A tyrosine on a loop of the target, a YdhG-like domain-containing protein, offers its aromatic ring to a 68-residue minibinder.

Target sequence: MKNEKKNIQNVDDYLATLTPDQQRHLEKIRELVLSASPELEEGLNYSTPAYRTNGKLVVGIAAAKRHTGFYVMSEAVMNQFKDRLMEYELAKTSFSIPLDKVPSAELVKQIVLARTTENSNGKSKSTSK

Starting binder: QSSFYLNINLEDYETEQEKAALFNPYVYDVYFENSESPEAYELPEEIEDKAWKSFLKWFEEKKKEQKQ

Predicted complex (target, then binder):
């Protein structure tokens, strides 16, 4: 996938490239995402785990050295959940989950639902506020 | 101008797989500025290769600045 593509064809291949600590943490988050909706189709985007419904990206996750990044892919949805995400480091459309924390299944489910609802209404809504 | 650059701890992104975790927000900022669509994160393969090379150049420049 990258300019120097590795033989990464699925999330299990991706997991095999990680340190034990990264892998354990990413697997916990992966399970939360997969449990959020049976309609999610697990795959890759830019050689990292990505989850789609009807071919449209919903969320993604990827390992950094000391956290798992969670890609919400919508500034509007990030803003909707900002009060519940305050314990995490936030970017415009993502948040960072330290290796010693795991978000609640309910929070992950609500984020996934918000993204699938947003996708069903067409493209993502404006990010201006 | 994107605030994506201001608080990145580059030491968290040393391996190729870890850098890929930073590439997603980089693509959003560089190629989909003002975009509201999640589908915009899926670059065509030809553009993706160029974007990845540009990202790596950007990353190395930022890393040099941080280590000064």

All structures and binding outcomes here are computed predictions, and none has been measured. Each design edits the baseline, the best binder so far. Edited residues are always the binder's, and the partners they touch are the target's.

Problem 1. Leu6 to Lys, Glu11 to Asp and Pro38 to Ser change loop residues. Leu6 has no steady partner, Glu11 grazes Lys65 and Arg66, and Pro38 rests on Arg115. Would predicted binding differ from the start?

Solution. Yes, it is predicted to be stronger, and this design becomes the baseline. Ser38 hydrogen-bonds to target Arg115 and Asn119, while Lys6 and Asp11 make little or no contact. The new hydroxyl is the likeliest cause, though it is not tested alone.

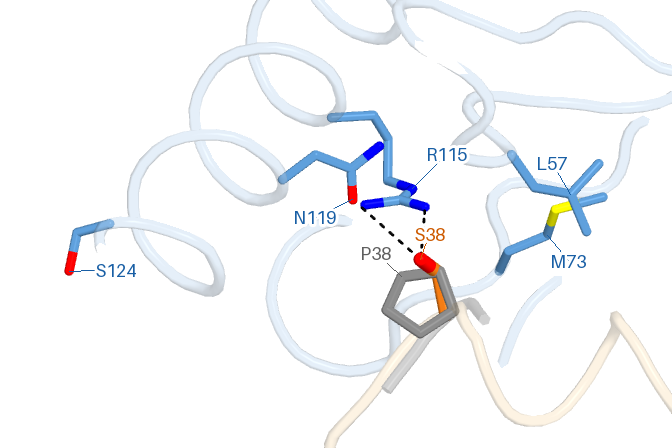
Pro38 to Ser, with the old side chain gray, the new one orange, and target residues including Arg115 and Asn119 blue. Only one of the repeated predictions is pictured each time, with dashes for its possible hydrogen bonds; the text counts only contacts that most of the models share.

Problem 2. Binder Glu14 forms a salt bridge with Lys65, Phe23 lies against Tyr46, and Tyr41 contacts Asn45, Tyr46, Met73 and Thr93. Do Glu14 to Ala, Phe23 to Trp and Tyr41 to Leu weaken or strengthen binding?

Solution. They greatly weaken predicted binding, so the baseline stays. The binder cannot be placed reliably, leaving no new contacts to explain the loss.

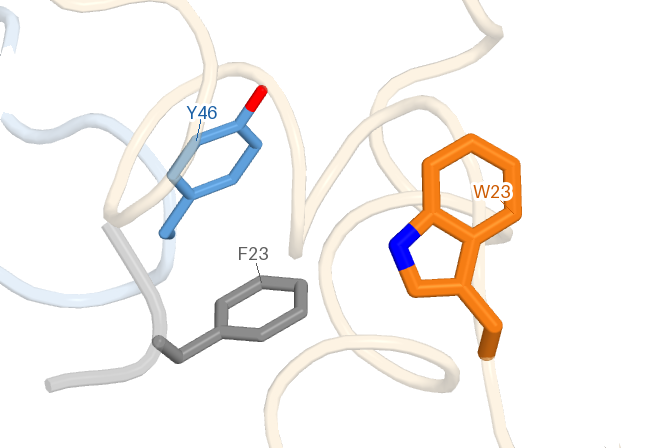
Phe23 to Trp beside target Tyr46, overlaid on the baseline pose.

Problem 3. In the binder's first helix, Ala21 touches Ala62 and makes a backbone hydrogen bond to Tyr71. Loop residue Glu14 pairs with Lys65, and Glu33 brushes Lys92. Could Glu14 to Ile, Ala21 to Pro and Glu33 to Ile give a tighter hold?

Solution. No, the modelled hold is far looser, and the placement is uncertain. Proline may distort the helix, and isoleucine cannot form a salt bridge.

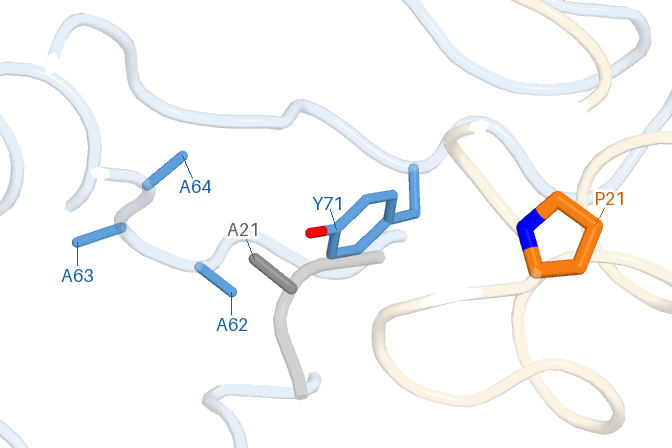
Ala21 to Pro near target Ala62 and Tyr71, overlaid on the baseline pose.

Problem 4. In the binder's loops, Phe4 leans on Leu90 and Ala91, Glu14 pairs with Lys65, and Asn34 skims Glu75 and Lys92. Would Phe4 to Met, Glu14 to Gln and Asn34 to Gln change binding?

Solution. Yes, it is computed to be weaker. Met4 keeps only Ala91, Gln14 just grazes Lys65, and Gln34 has no steady partner. Lost charge pairing and packing may outweigh a new hydrogen bond from binder Asn24 to Thr48.

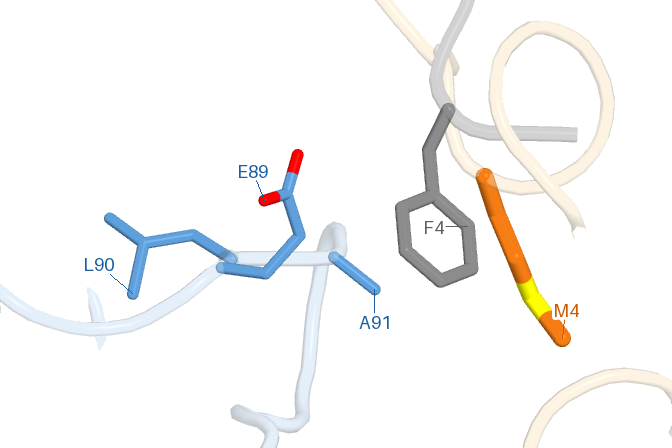
Phe4 to Met beside target Glu89, Leu90 and Ala91.

Problem 5. Binder Phe4 touches Leu90 and Ala91. In the first helix, Asn24 meets Tyr46 and Tyr71, and Tyr28 meets Lys92 and Thr93. Do Phe4 to Tyr, Asn24 to Ile and Tyr28 to Glu weaken or strengthen binding?

Solution. They greatly strengthen predicted binding, and all three join the baseline. Ile24 rests against Tyr71, while Glu28 keeps its neighbours and adds a hydrogen bond to Thr93. Tyr4 makes only light contact, but binder Gln1 now touches Ala91 and hydrogen-bonds to the Leu90 backbone, and Ser2 pairs backbones with Lys92. A nonpolar side chain plausibly suits the tyrosine ring, and an acid the nearby lysine, but no single edit can take the credit.

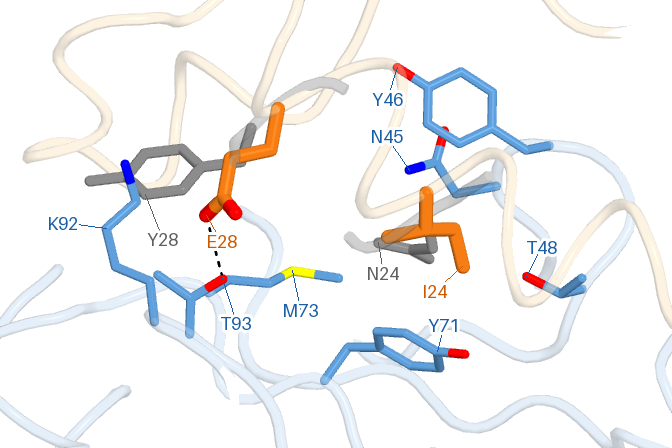
Asn24 to Ile and Tyr28 to Glu near target Tyr46, Tyr71, Lys92 and Thr93.

Problem 6. Binder Asp11 brushes Lys65, Asp12 bonds to that lysine's backbone and pairs with Arg66, and Glu14 pairs with Lys65. Could the loop edits Asp11 to Ala, Asp12 to Trp and Glu14 to Lys tighten the hold?

Solution. No, the predicted hold is much looser. Of the three, only Trp12 touches Lys65, and the binder shifts, losing hydrogen bonds at Gln1 and Ser2. Removing acids opposite a positively charged loop probably hurts.

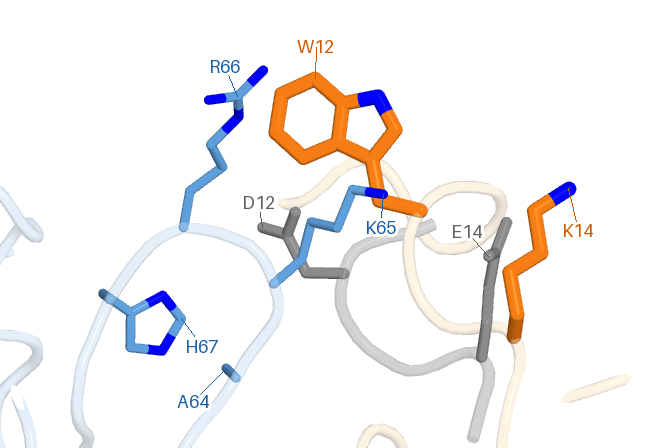
Asp12 to Trp and Glu14 to Lys beside target Lys65 and Arg66.

Problem 7. Binder Asp11 grazes Lys65, and loop residue Glu42 pairs with Arg52 and touches Leu57. In the second helix, Asp49 forms salt bridges with Lys2 and Lys5. Would Asp11 to Met, Glu42 to Leu and Asp49 to Asn alter binding?

Solution. Yes, modelled binding is far weaker. In a shifted pose, Leu42 meets Tyr46, Lys125 and Thr127, Asn49 disengages, and Met11 stays marginal. Neutral side chains cannot keep the salt bridges, a likely cost.

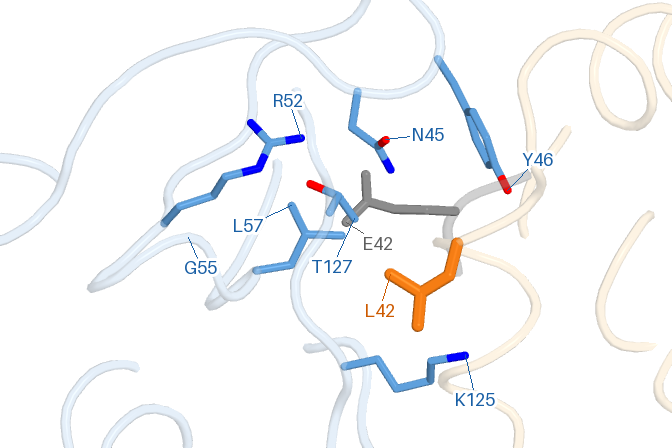
Glu42 to Leu with target Tyr46, Arg52, Leu57, Lys125 and Thr127.

Problem 8. Binder Asn9 skims Arg66, Ala21 contacts Ala62 and Tyr71, and loop residue Leu43 both presses against Tyr46 and makes a backbone hydrogen bond to it. Do Asn9 to Ser, Ala21 to Gly and Leu43 to Ala weaken or strengthen binding?

Solution. They sharply weaken computed binding. The binder moves, and Ser9 hydrogen-bonds to Arg66. Gly21 and Ala43 keep their backbone bonds but lose their packing, suggesting that the missing carbon atoms matter.

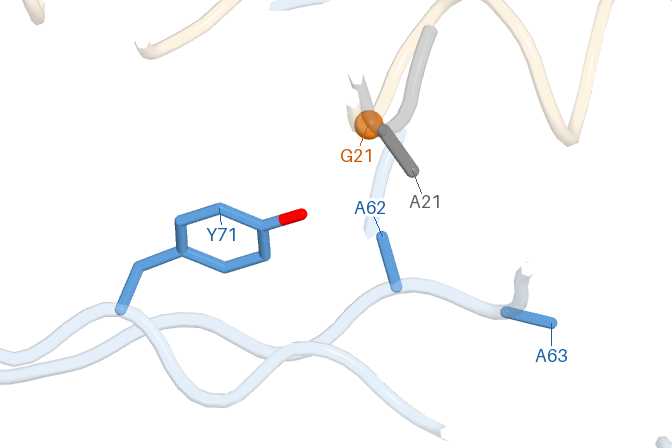
Ala21 to Gly beside target Ala62, Ala63 and Tyr71.

Problem 9. Binder Glu16 sits against like-charged Glu4, Glu39 brushes Lys56, and Glu48, in the second helix, pairs with Lys5 and touches Tyr46. Could Glu16 to Lys, Glu39 to Asp and Glu48 to Gly give a tighter hold?

Solution. No, a far looser hold is predicted. The pose changes, Lys16 and Asp39 find no steady partners, and Gly48 scarcely reaches Tyr46. The lost salt bridge and a floppier helix may outweigh any relief from repulsion.

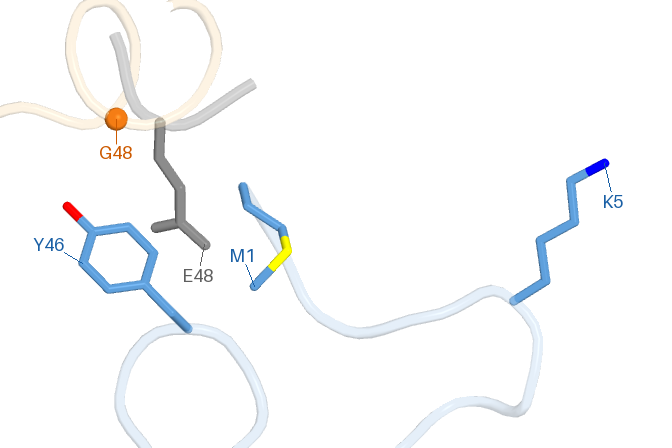
Glu48 to Gly near target Met1, Lys5 and Tyr46.

Problem 10. Binder Asn7 hydrogen-bonds to Glu89, Glu14 pairs with Lys65, and Ile24 rests on Tyr71. Would Asn7 to Gly, Glu14 to Asp and Ile24 to Met leave binding any different?

Solution. Yes, it is predicted to be much weaker. Gly7 loses the hydrogen bond, Asp14 keeps the salt bridge without the packing, and Met24 meets Tyr46 and Met73 as the binder shifts. Shape may matter even where charge or nonpolar character is preserved.

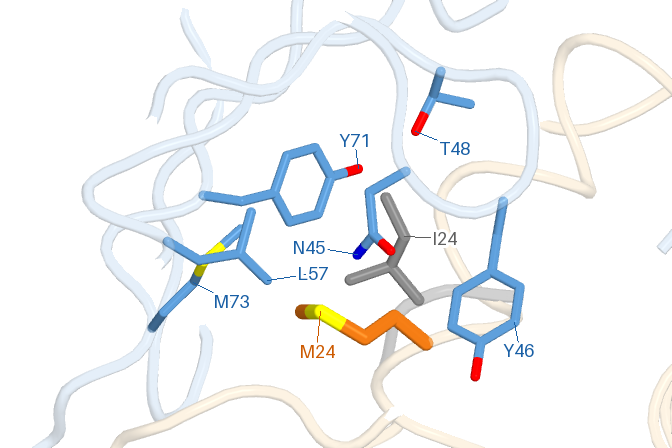
Ile24 to Met among target Tyr46, Tyr71 and Met73.

Problem 11. Binder Asp12, Glu42 and Glu48 form salt bridges with Arg66, Arg52 and Lys5, respectively. Do Asp12 to Ala, Glu42 to Ser and Glu48 to Pro weaken or strengthen binding?

Solution. They greatly weaken modelled binding. The pose shifts and those bridges vanish, although Ala12 keeps a backbone bond with Lys65 and Pro48 touches Tyr46. Lost charge pairing is the probable reason, perhaps compounded by proline in a helix.

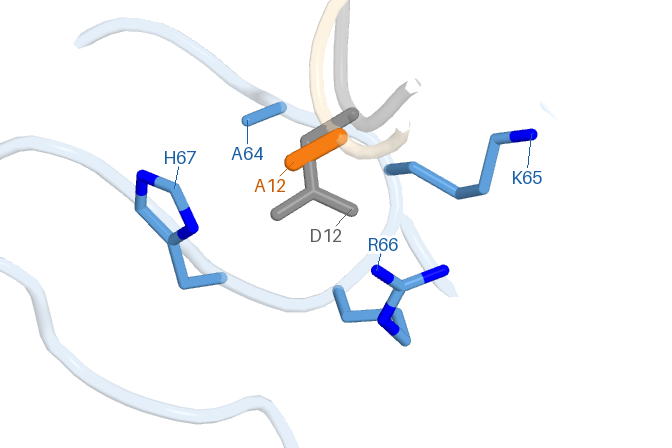
Asp12 to Ala beside target Lys65, Arg66 and His67.

Problem 12. Binder Glu14 pairs with Lys65 and Glu48 with Lys5, while Leu43 and Glu48 both touch Tyr46. Could Glu14 to Asn, Leu43 to Glu and Glu48 to Leu tighten the hold?

Solution. No, the computed hold is far looser. In the altered pose Leu48 still meets Tyr46, but Glu43 lets go and Asn14 only brushes Lys65. Exchanging the leucine and the acid apparently takes each away from a partner that suits it.

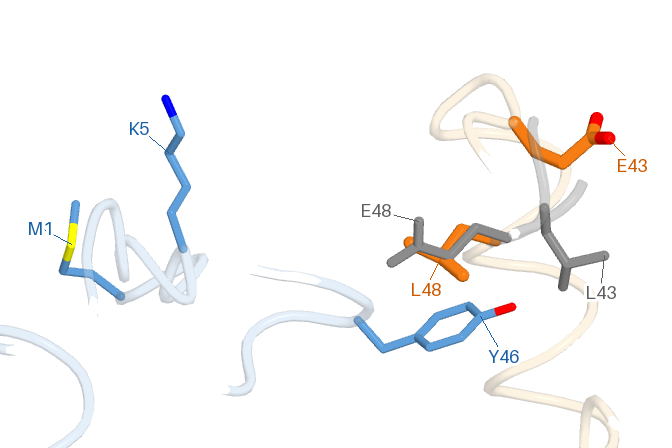
Glu48 to Leu and Leu43 to Glu near target Met1, Lys5 and Tyr46.

Problem 13. At the binder's tip, Gln1 and Ser2 hydrogen-bond to the backbones of Leu90 and Lys92. Asp49 pairs with Lys2 and Lys5. Would Gln1 to Tyr, Ser2 to Gly and Asp49 to His change binding?

Solution. Yes, predicted binding is far weaker. None of the new residues makes steady contact, and binder Tyr5 also leaves Glu89, Leu90 and Ala91. A loosened tip and the missing acid could both contribute.

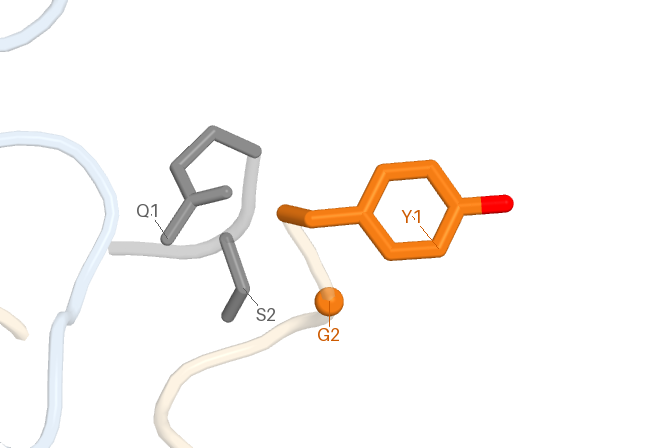
Gln1 to Tyr and Ser2 to Gly, with the baseline overlaid on the new pose and no target residue close enough to draw.

Problem 14. In the binder's first helix, Glu18 hydrogen-bonds to Gln22, touches Ala64 and pairs with Lys65, while Phe23 and Val27 lie against Tyr46. Do Glu18 to Asp, Phe23 to Leu and Val27 to Ile weaken or strengthen binding?

Solution. They are predicted to weaken it greatly. The binder shifts, with Leu23 and Ile27 still on Tyr46. Asp18 keeps Gln22 and Ala64 but loses Lys65, possibly because it is one carbon shorter.

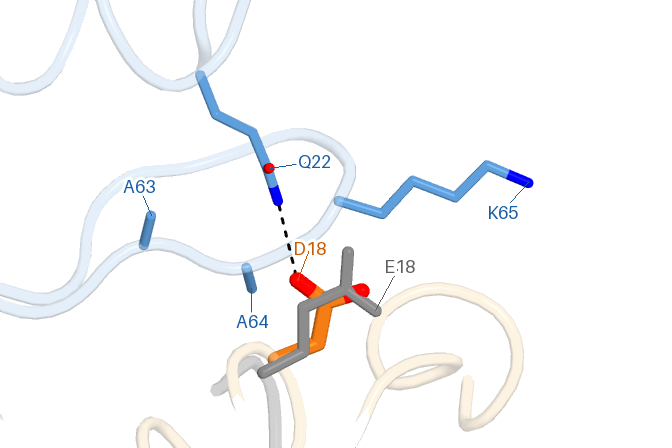
Glu18 to Asp near target Gln22, Ala64 and Lys65.

Problem 15. Binder Phe23 and Val27 rest on Tyr46, and Glu42 meets Arg52 and Leu57. Could Phe23 to Ala, Val27 to Asp and Glu42 to Asp give a tighter hold?

Solution. No, the expected hold is much looser. No dependable pose emerges, so the loss of nonpolar cover for target Tyr46 is only a possible explanation.

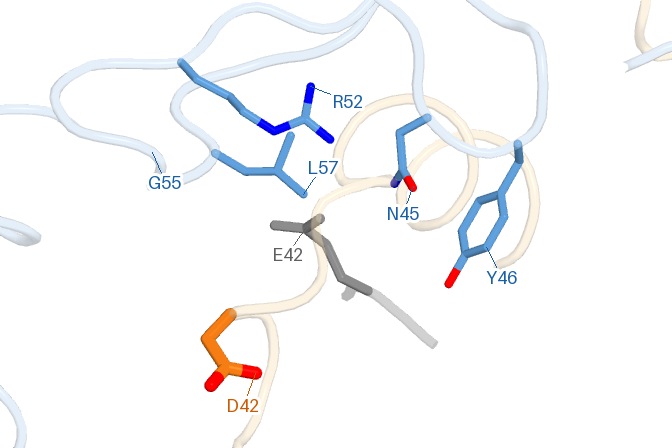
Glu42 to Asp near target Arg52 and Leu57, overlaid on the baseline pose.

Problem 16. Binder loop residue Tyr5 nestles among Glu89, Leu90, Ala91, Phe95 and Ser96, hydrogen-bonding to the Phe95 backbone. Glu18 pairs with Lys65 and Glu48 with Lys5. Would Tyr5 to Ile, Glu18 to Lys and Glu48 to Ser alter binding?

Solution. Yes, computed binding is far weaker, and the new contacts are uncertain. Isoleucine lacks tyrosine's ring and hydroxyl, and Lys18 may repel target Lys65.

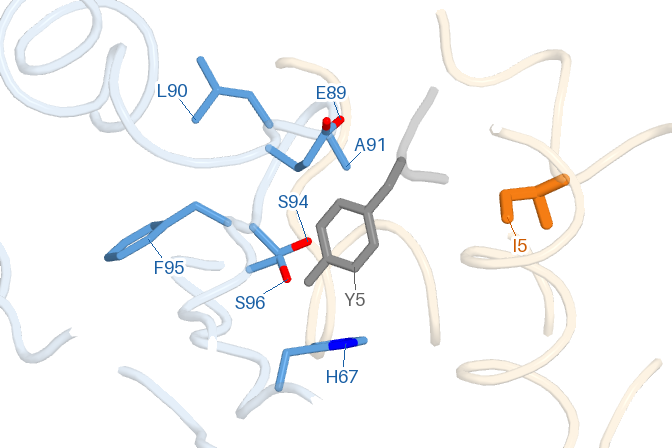
Tyr5 to Ile near target Glu89, Leu90 and Phe95, overlaid on the baseline pose.

Problem 17. Binder Gln1 contacts Leu90, Ala91 and Lys92, Asn9 grazes Arg66, and Leu43 lies on Tyr46. Do Gln1 to Arg, Asn9 to Arg and Leu43 to Lys weaken or strengthen binding?

Solution. They sharply weaken predicted binding. As the binder moves, Arg1 and Lys43 lose contact and Arg9 sits near like-charged Arg66. Although binder Asp11 gains a salt bridge to Arg66, added positive charge seems ill suited to this basic surface.

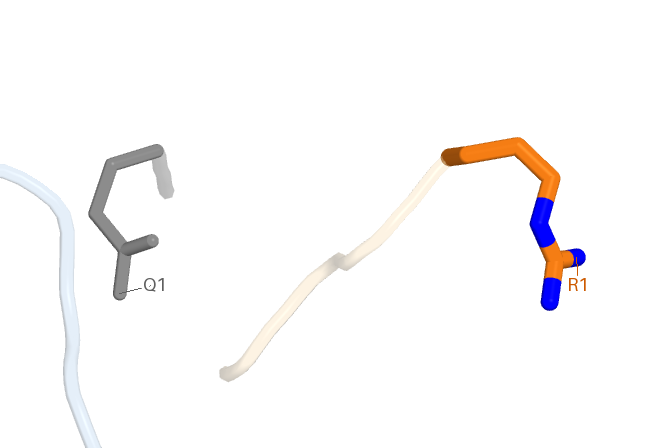
Gln1 to Arg, with the baseline overlaid on the new pose and no target residue near enough to show.

Problem 18. Binder Glu16 touches Glu4, Phe23 touches Tyr46, and Glu42 pairs with Arg52. Could Glu16 to Ile, Phe23 to Lys and Glu42 to Met tighten the hold?

Solution. No, the modelled hold is far looser. Giving up an aromatic contact and a salt bridge may be responsible, but there is no trustworthy pose to confirm it.

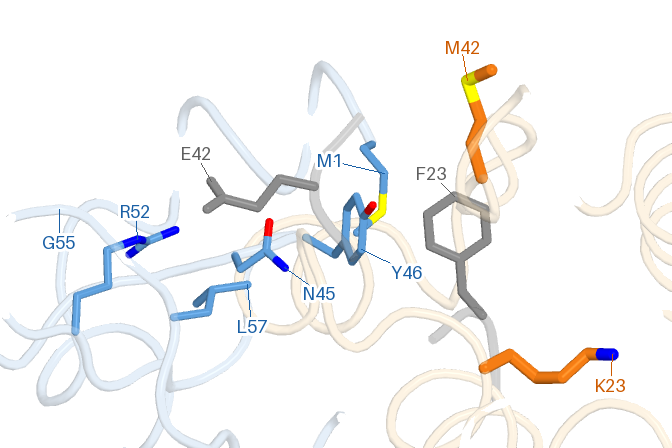
Glu42 to Met and Phe23 to Lys near target Tyr46, Arg52 and Leu57, overlaid on the baseline pose.

Problem 19. Binder Asn7 hydrogen-bonds to Glu89, while Asp12 pairs with Arg66 and Glu48 with Lys5. Would Asn7 to Ile, Asp12 to Asn and Glu48 to Gln leave binding any different?

Solution. Yes, it is predicted to be much weaker. Asn12 hydrogen-bonds to His67 and the backbones of Lys65 and Arg66, and Gln48 stays on Tyr46. Ile7 merely skims Leu90, and binder Gln1 loses its contacts. The amides' contacts apparently cannot offset these losses and the missing salt bridges.

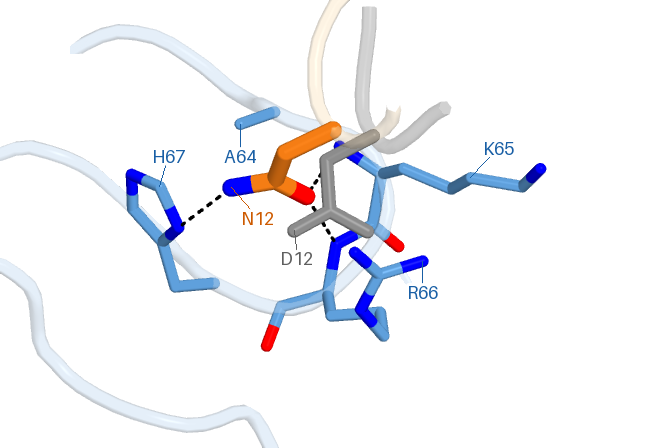
Asp12 to Asn beside target Lys65, Arg66 and His67.

The best design overall is that of Problem 5, which carries Phe4 to Tyr, Leu6 to Lys, Glu11 to Asp, Asn24 to Ile, Tyr28 to Glu and Pro38 to Ser. Its interface is modelled with confidence, and it is predicted to bind far more strongly than the start.

Final binder: QSSYYKNINLDDYETEQEKAALFIPYVEDVYFENSESSEAYELPEEIEDKAWKSFLKWFEEKKKEQKQ

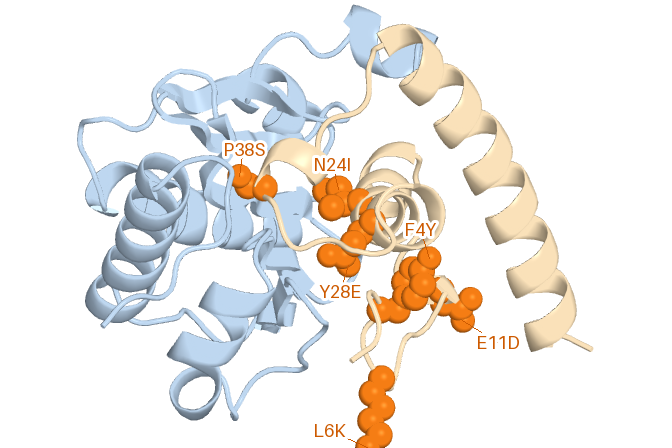
The final complex, with the target pale blue, the binder pale orange and side chains that differ from the start as orange spheres.

Because the edits come in groups, the needs of each position are inferences. The predictions favor acids facing the target's basic residues: binder Asp12 at Arg66, Glu14 and Glu18 at Lys65, Glu42 at Arg52, Glu48 at Lys5, and Asp49 at Lys2 and Lys5. They also favor fitted nonpolar side chains, with binder Phe23, Val27 and Leu43 around target Tyr46, Ile24 on Tyr71, and the small Ala21 against Ala62. Hydrogen-bonding groups complete the interface: binder Ser38 at Arg115 and Asn119, Glu28 at Thr93, and Gln1, Ser2 and Tyr5 along the target's backbone. The contacts of binder Gln1 look fragile, often vanishing after edits elsewhere.

The predictions disfavor neutralizing or shortening the paired acids, adding positive charge opposite basic residues, trimming or charging the nonpolar side chains around target Tyr46, and putting proline or glycine at the binder's helical contact positions.